Student: The target is a BLUF domain-containing protein from Gammaproteobacteria: MSVGNVRVIYCSTVTSSLKKDNFIELVRASVINNKNLNITGILLFNGRYFFQVLEGDNGVVNKLLDKINGDDRHAEIDILSRRAIDSRLFPKWSMELIDANNDFFKETYGGEFNPYLFTDQQSLECATNAKAWRMRRLQEAS

The starting binder is a nanobody: QVQLQESGGGLVQAGGSLRLSCAASGNISRYDISGWYRQAPGKEREFVAAILLETLILYADSVKGRFTISRDNAKNTVYLQMNSLKPEDTAVYYCASGLDLYWGQGTQVTVSS

This is the structural model for those sequences.
Amino acid sequence: MSVGNVRVIYCSTVTSSLKKDNFIELVRASVINNKNLNITGILLFNGRYFFQVLEGDNGVVNKLLDKINGDDRHAEIDILSRRAIDSRLFPKWSMELIDANNDFFKETYGGEFNPYLFTDQQSLECATNAKAWRMRRLQEAS
Amino acid sequence: QVQLQESGGGLVQAGGSLRLSCAASGNISRYDISGWYRQAPGKEREFVAAILLETLILYADSVKGRFTISRDNAKNTVYLQMNSLKPEDTAVYYCASGLDLYWGQGTQVTVSS
Repeated sequence: MSVGNVRVIYCSTVTSSLKKDNFIELVRASVINNKNLNITGILLFNGRYFFQVLEGDNGVVNKLLDKINGDDRHAEIDILSRRAIDSRLFPKWSMELIDANNDFFKETYGGEFNPYLFTDQQSLECATNAKAWRMRRLQEAS
Repeated sequence: QVQLQESGGGLVQAGGSLRLSCAASGNISRYDISGWYRQAPGKEREFVAAILLETLILYADSVKGRFTISRDNAKNTVYLQMNSLKPEDTAVYYCASGLDLYWGQGTQVTVSS
């Protein structure tokens, strides 16, 4: 094991290999695997771009990123931020899936969510905004 | 162990509507993936609609705009509202739920021309 926990934020672009049914299976497998690996984070998806936050042990996250790089359902993977962390932003979420086409994201990012344009700081702000939005939705659900 | 029971199938004329229900016995996590699949005679089972992790809803292109999936967490029940039905919607409809992927026994939907 390496020096502790890391947060990695990356974006990527879907390919023609991504179909709705294999995306459903990808989400299911990711939730199971992230729980088993003590990885936490979120996945934003707008139909074209992925934006993912991964928090966990540095060595475990590195191995997961190798698998992610090899998945042909997306391409053009860009690491937006990588930081050692003392505490997690998403400590209770193995993987929270968020539709980035919702009204909040359209209003916040001008209707065209394009994570390739984010700086390191902007990617963290996006993750923080997504957490706040999801927290409000969970509190409002009955 | 989760058991799923579909209901609401039947015979309907083209243009009509049906609502399918899938009741789950047992506890299902909010990380659950709930969905509907269908299988026509001699064809492979195909995806119809899903709710992923309570946040993302997906539809097959062939049903988008006509079918609506929803979930009532208090009743542990997933619904599929099917409007503007066509003969090509004729199939056995299966409910699927859970991270361990449980399946119901299926309910027949027959759409006559």

Where do they meet?

Tutor: Structures and effects on binding here are all computed, not measured. Numbering is sequential along each chain, not an antibody scheme. The target offers a helix bearing K20, F23, I24, V27, R28 and V31, a strand around E96 and L97, and another helix carrying R134. The binder's CDR2 loop lies across the first helix and the strand, while CDR1 and CDR3 meet the area around R28 and V31.

Student: The first candidate edits the binder's CDR2. Would L53M be expected to raise or lower binding?

Tutor: Raise it, most likely. L53 touches the target's V27, V31 and L97. Methionine keeps L97, trades the valines for E96, and hydrogen-bonds through its backbone to R134, although binder T55 loses its bond to L97's backbone. The flexible side chain may suit the strand better. This becomes the baseline.

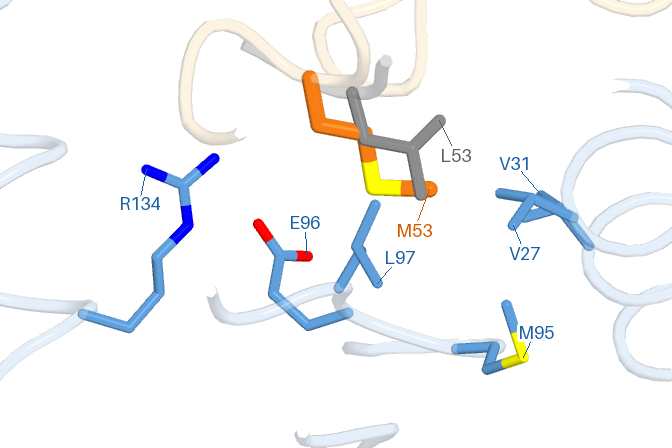
L53M near target V27, V31, E96, L97 and R134, with the old side chain gray, the new orange and target residues blue. These views use one predicted model apiece and draw its polar contacts as dashes; the discussion ignores those that don't recur across predictions.

Student: Is a candidate with R30H, T55D and L56F expected to keep, gain or lose binding?

Tutor: Likely to gain. In CDR1, H30 replaces a salt bridge to the target's E96 with a hydrogen bond. D55 leaves L97 for salt bridges with R134 and R137. F56 keeps leucine's contacts with F23, L97 and D99 and adds F45 and I98. Charge pairing and fuller packing could both help, but the credit can't be divided. All three edits join the baseline.

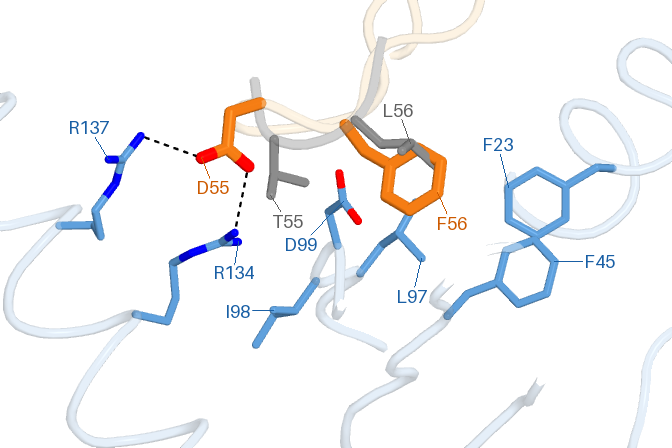
L56F and T55D with target F23, F45, L97, R134 and R137.

Student: In which direction does F56K shift predicted affinity?

Tutor: Sharply downward. The model can no longer place the binder reliably. Lysine probably puts a charge where the ring lay against the target's nonpolar F23, F45 and L97.

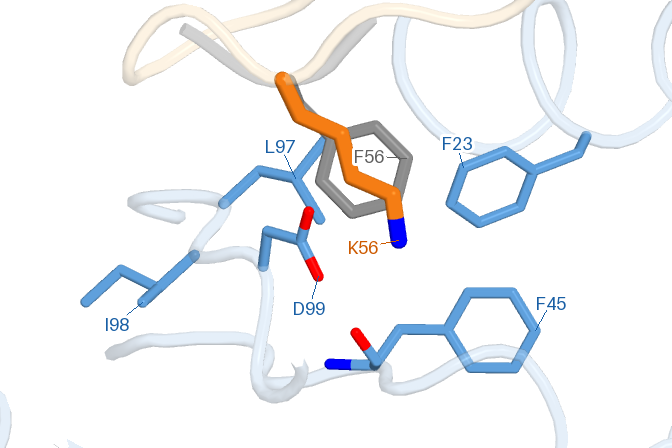
F56K with target F23, F45, L97, I98 and D99.

Student: If F56W were built, would it beat the baseline?

Tutor: Probably not; it would fall far short. Tryptophan keeps the target's F23 and F45 but leaves the strand for K20. The binder shifts, and its H30 and Y31 lose hydrogen bonds to E96 and S94. The double ring seems too bulky.

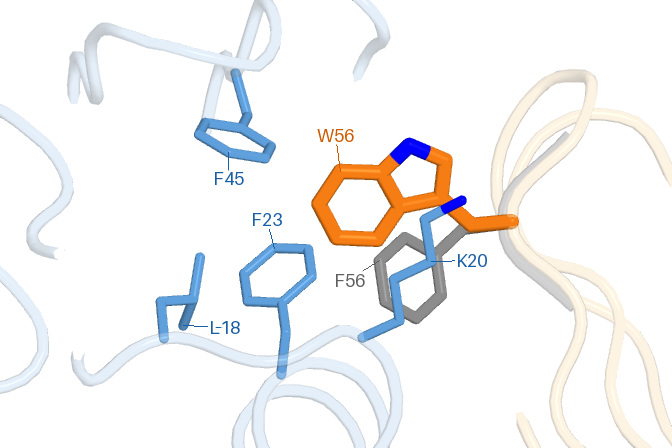
F56W with target K20, F23 and F45.

Student: Is the candidate with L52D, Y59H and L101F worse at binding?

Tutor: Yes, predicted far worse, with no dependable docking. L52 nestles among the target's F23, I24, V27 and L97, so a charge there is the likeliest culprit, though it isn't isolated. Binder Y59 bonds to K20 through its backbone, and L101 only grazes R28.

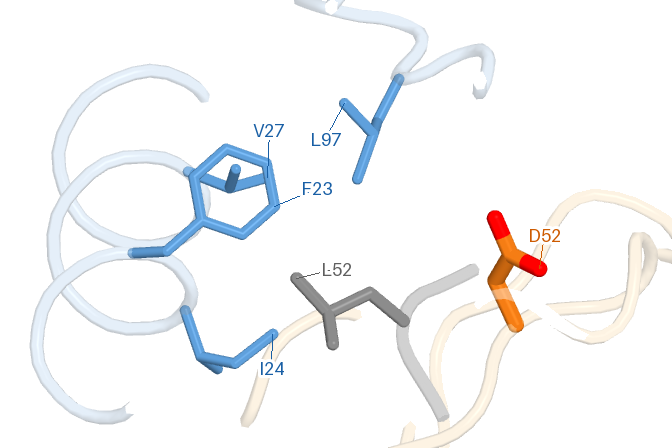
L52D with target F23, I24, V27 and L97.

Student: Do I33A, F56R and L58T together make a better binder?

Tutor: No, predicted much worse, and its placement is uncertain. Alanine shortens a side chain resting on the target's V27 and R28, threonine adds polarity against F23 and I24, and arginine puts charge at binder position 56, as lysine did. Any could contribute.

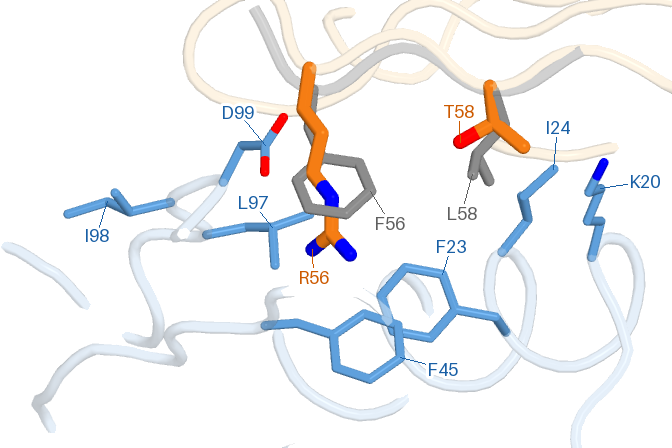
F56R and L58T with target F23, I24, F45 and L97.

Student: Would F56I be expected to raise or lower binding?

Tutor: Lower it, most likely. Isoleucine keeps the target's L97 and D99 but loses F23, F45 and I98. Binder D55 gains a hydrogen bond to D99's backbone, while E54 leaves R134 and L138. Being nonpolar seems insufficient: phenylalanine spans helix and strand, and isoleucine doesn't.

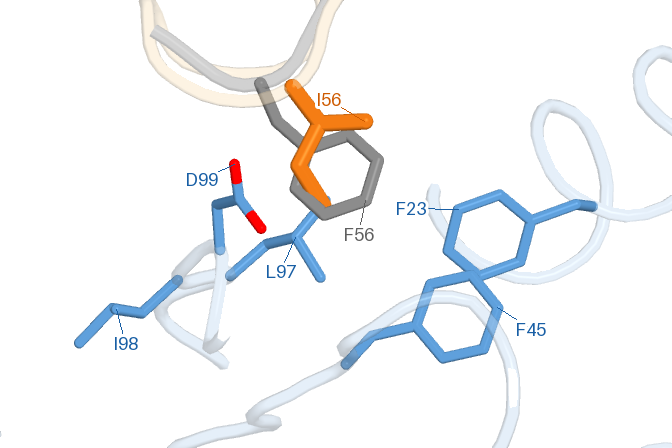
F56I with target F23, F45, L97, I98 and D99.

Student: Should E54F, F56I and L99Q together keep, gain or lose binding?

Tutor: Likely to lose a great deal; no convincing complex emerges. The drop exceeds that of F56I alone, so the other edits probably add harm. One removes an acid beside the target's R134, and the other brings a polar group to V31 and I32.

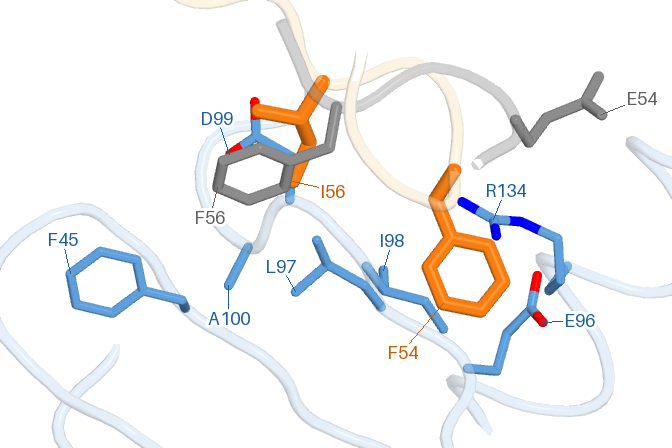
F56I and E54F with target F45, L97, I98 and R134.

Student: Which way does D55E move predicted affinity?

Tutor: Neither; it's likely about unchanged. Glutamate keeps the salt bridge to the target's R137 but loses R134, which bonds to binder M53's backbone instead. Small gains and losses nearby may cancel. Either acid seems acceptable, and the baseline keeps D55.

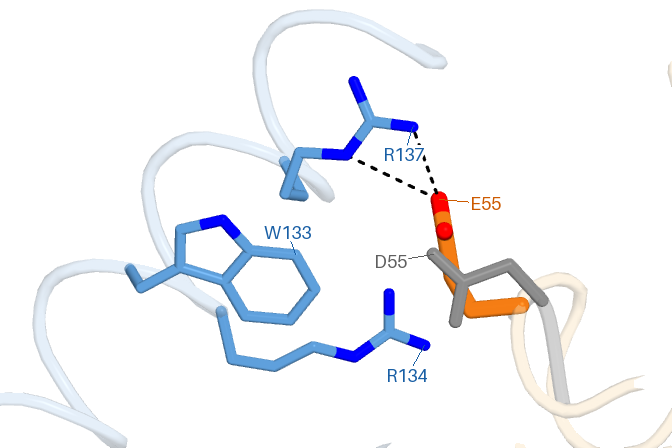
D55E with target W133, R134 and R137.

Student: Would L99S, in CDR3, beat the baseline?

Tutor: Probably not; it would fall short. Leucine lies against the target's R28, V31 and I32, whereas serine only brushes R28. A small polar side chain presumably leaves that stretch of helix uncovered.

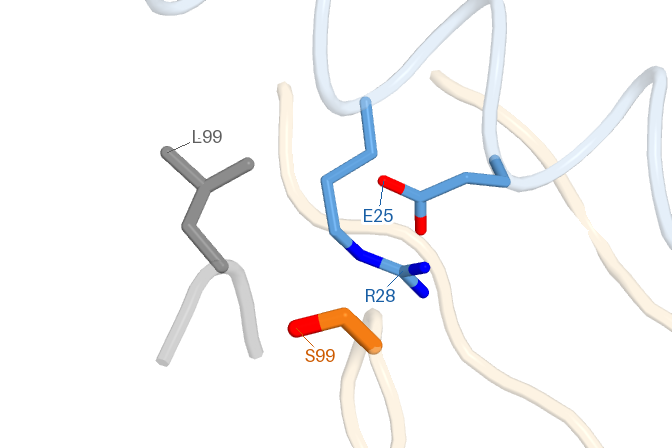
L99S with target E25 and R28.

Student: Does combining H30R, L52N and L58M make binding worse?

Tutor: Yes, far worse in the prediction, which settles on no trustworthy arrangement. R30 restores the starting residue, and M58 stays nonpolar. I'd most suspect N52, a polar amide amid the target's F23, I24, V27 and L97, but that is inference.

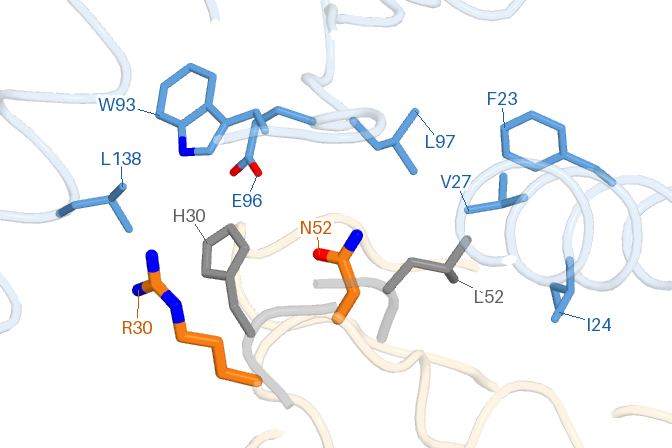
H30R and L52N with target F23, V27, E96 and L97.

Student: Is the candidate with Y31F, L52I and L58F the better binder?

Tutor: No, predicted far worse, with its position unresolved. Binder Y31 touches the target's V31 and K35 and hydrogen-bonds to S94's backbone; phenylalanine lacks its hydroxyl. The other edits reshape side chains against F23 and I24. Preserving nonpolar character apparently isn't enough, though the cause can't be singled out.

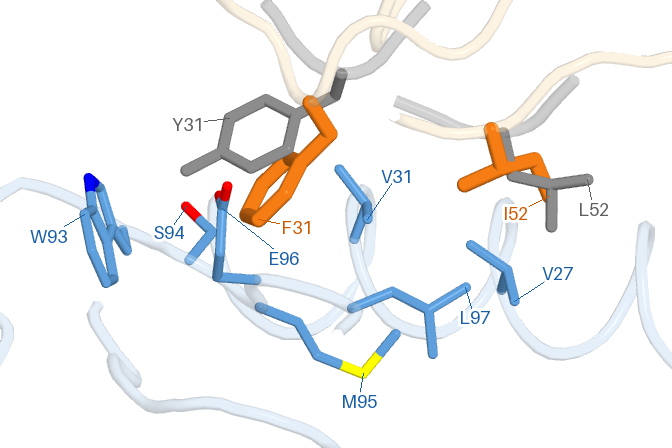
Y31F and L52I with target V27, V31, S94 and L97.

Student: Would L52M, L58D and L99I be expected to raise or lower binding?

Tutor: Lower it greatly, most likely; the model finds no secure fit. M52 and I99 remain nonpolar, whereas D58 brings a charge to the target's F23 and I24. That looks the harshest edit, though this candidate can't separate them.

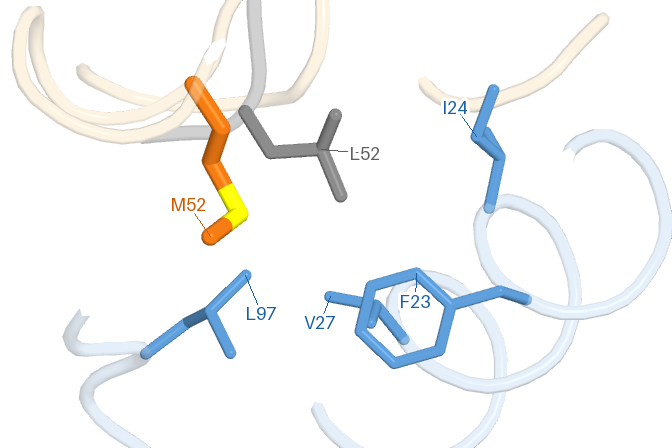
L52M with target F23, I24, V27 and L97.

Student: Are Y31S, G98A and L99I expected to keep, gain or lose binding?

Tutor: Likely to lose. S31 makes no lasting contact, giving up tyrosine's hold on the target's V31, K35 and S94. I99 keeps R28 and V31 but misses I32, while A98 preserves the backbone bond to R28. Lost packing at binder positions 31 and 99 may explain it.

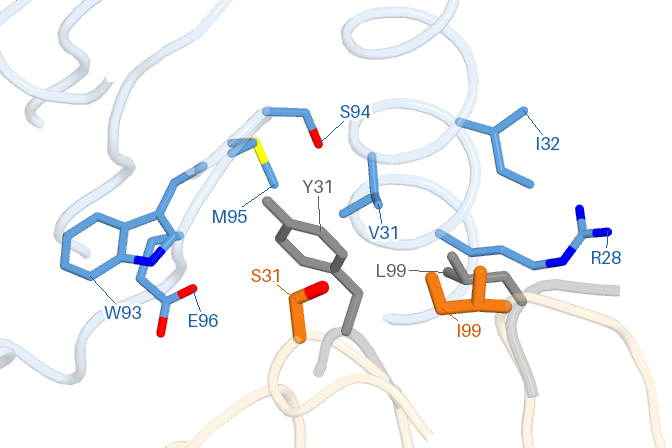
L99I and Y31S with target R28, V31, I32 and S94.

Student: Where does predicted affinity go with Y31T, D55E and L101Q?

Tutor: Steeply downward. T31 merely skims the target's E96, Q101 loses a faint contact, and binder G98 loses its bond to R28. E55 still pairs with both R134 and R137. Since D55E alone is roughly neutral and L101 makes little contact, suspicion falls on losing the tyrosine.

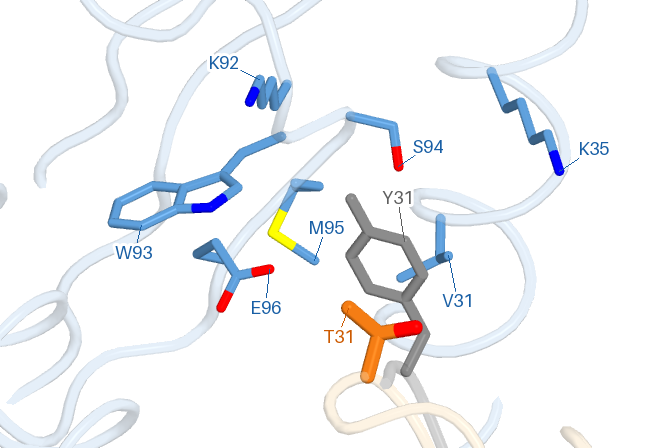
Y31T with target V31, K35, S94 and E96.

Student: Would L58D on its own beat the baseline?

Tutor: Probably not; it would fall far short, with no credible binding position. Leucine covers the target's F23 and I24, where a carboxylate would presumably lose water without gaining a partner. This edit alone could account for the drop in the earlier candidate containing it.

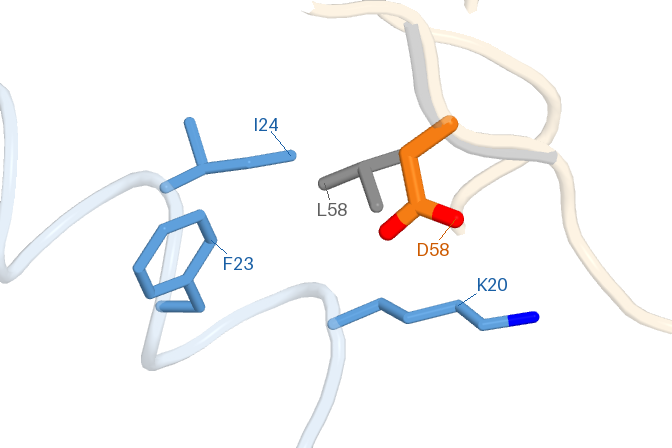
L58D with target K20, F23 and I24.

Student: Is the candidate with Y31R, F56I and L99G worse than the baseline?

Tutor: Yes, predicted far worse, and it can't be docked with confidence. R31 puts positive charge near the target's K35, I56 repeats an unfavorable edit, and G99 removes the side chain covering V31 and I32. These costs may add up.

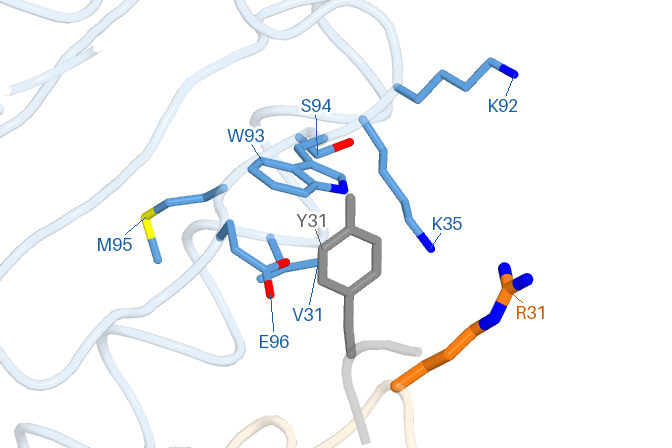
Y31R with target V31, K35, S94 and E96.

Student: Which design comes out best overall?

Tutor: The one carrying R30H, L53M, T55D and L56F, predicted to bind far better than the start, with a confidently modelled interface: QVQLQESGGGLVQAGGSLRLSCAASGNISHYDISGWYRQAPGKEREFVAAILMEDFILYADSVKGRFTISRDNAKNTVYLQMNSLKPEDTAVYYCASGLDLYWGQGTQVTVSS

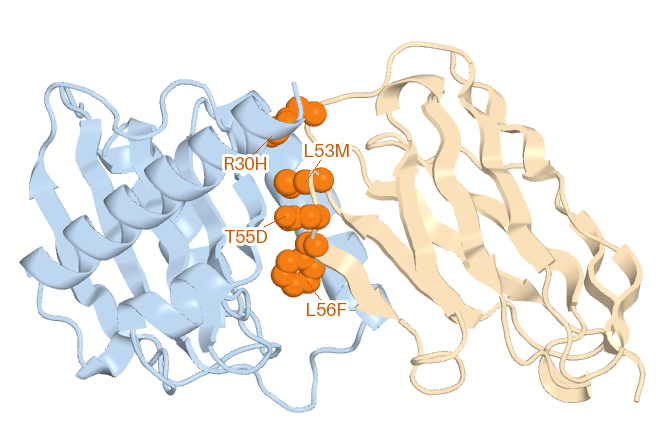
The final complex, with the target pale blue, the binder pale orange and side chains differing from the start as orange spheres.

Student: So what does this target want from a binder?

Tutor: The predictions favor close nonpolar cover of the target's F23, I24, V27, F45 and L97. At binder position 56 that means phenylalanine: isoleucine seems to reach too little, tryptophan seems too large, and lysine fares very badly. Leucine suits 58 and 99, and probably 52, although that position only changes alongside others. Methionine is favored over leucine at 53.

Around that core, they favor an acid at binder position 55 facing the target's R134 and R137, and tyrosine at 31 reaching S94. Histidine at 30 fits beside E96. The evidence for these comes mostly from combined edits, so it is less direct.

Avoid charges on the nonpolar patch, shrinking the side chains at 31 and 99, and assuming that one nonpolar residue can stand in for another.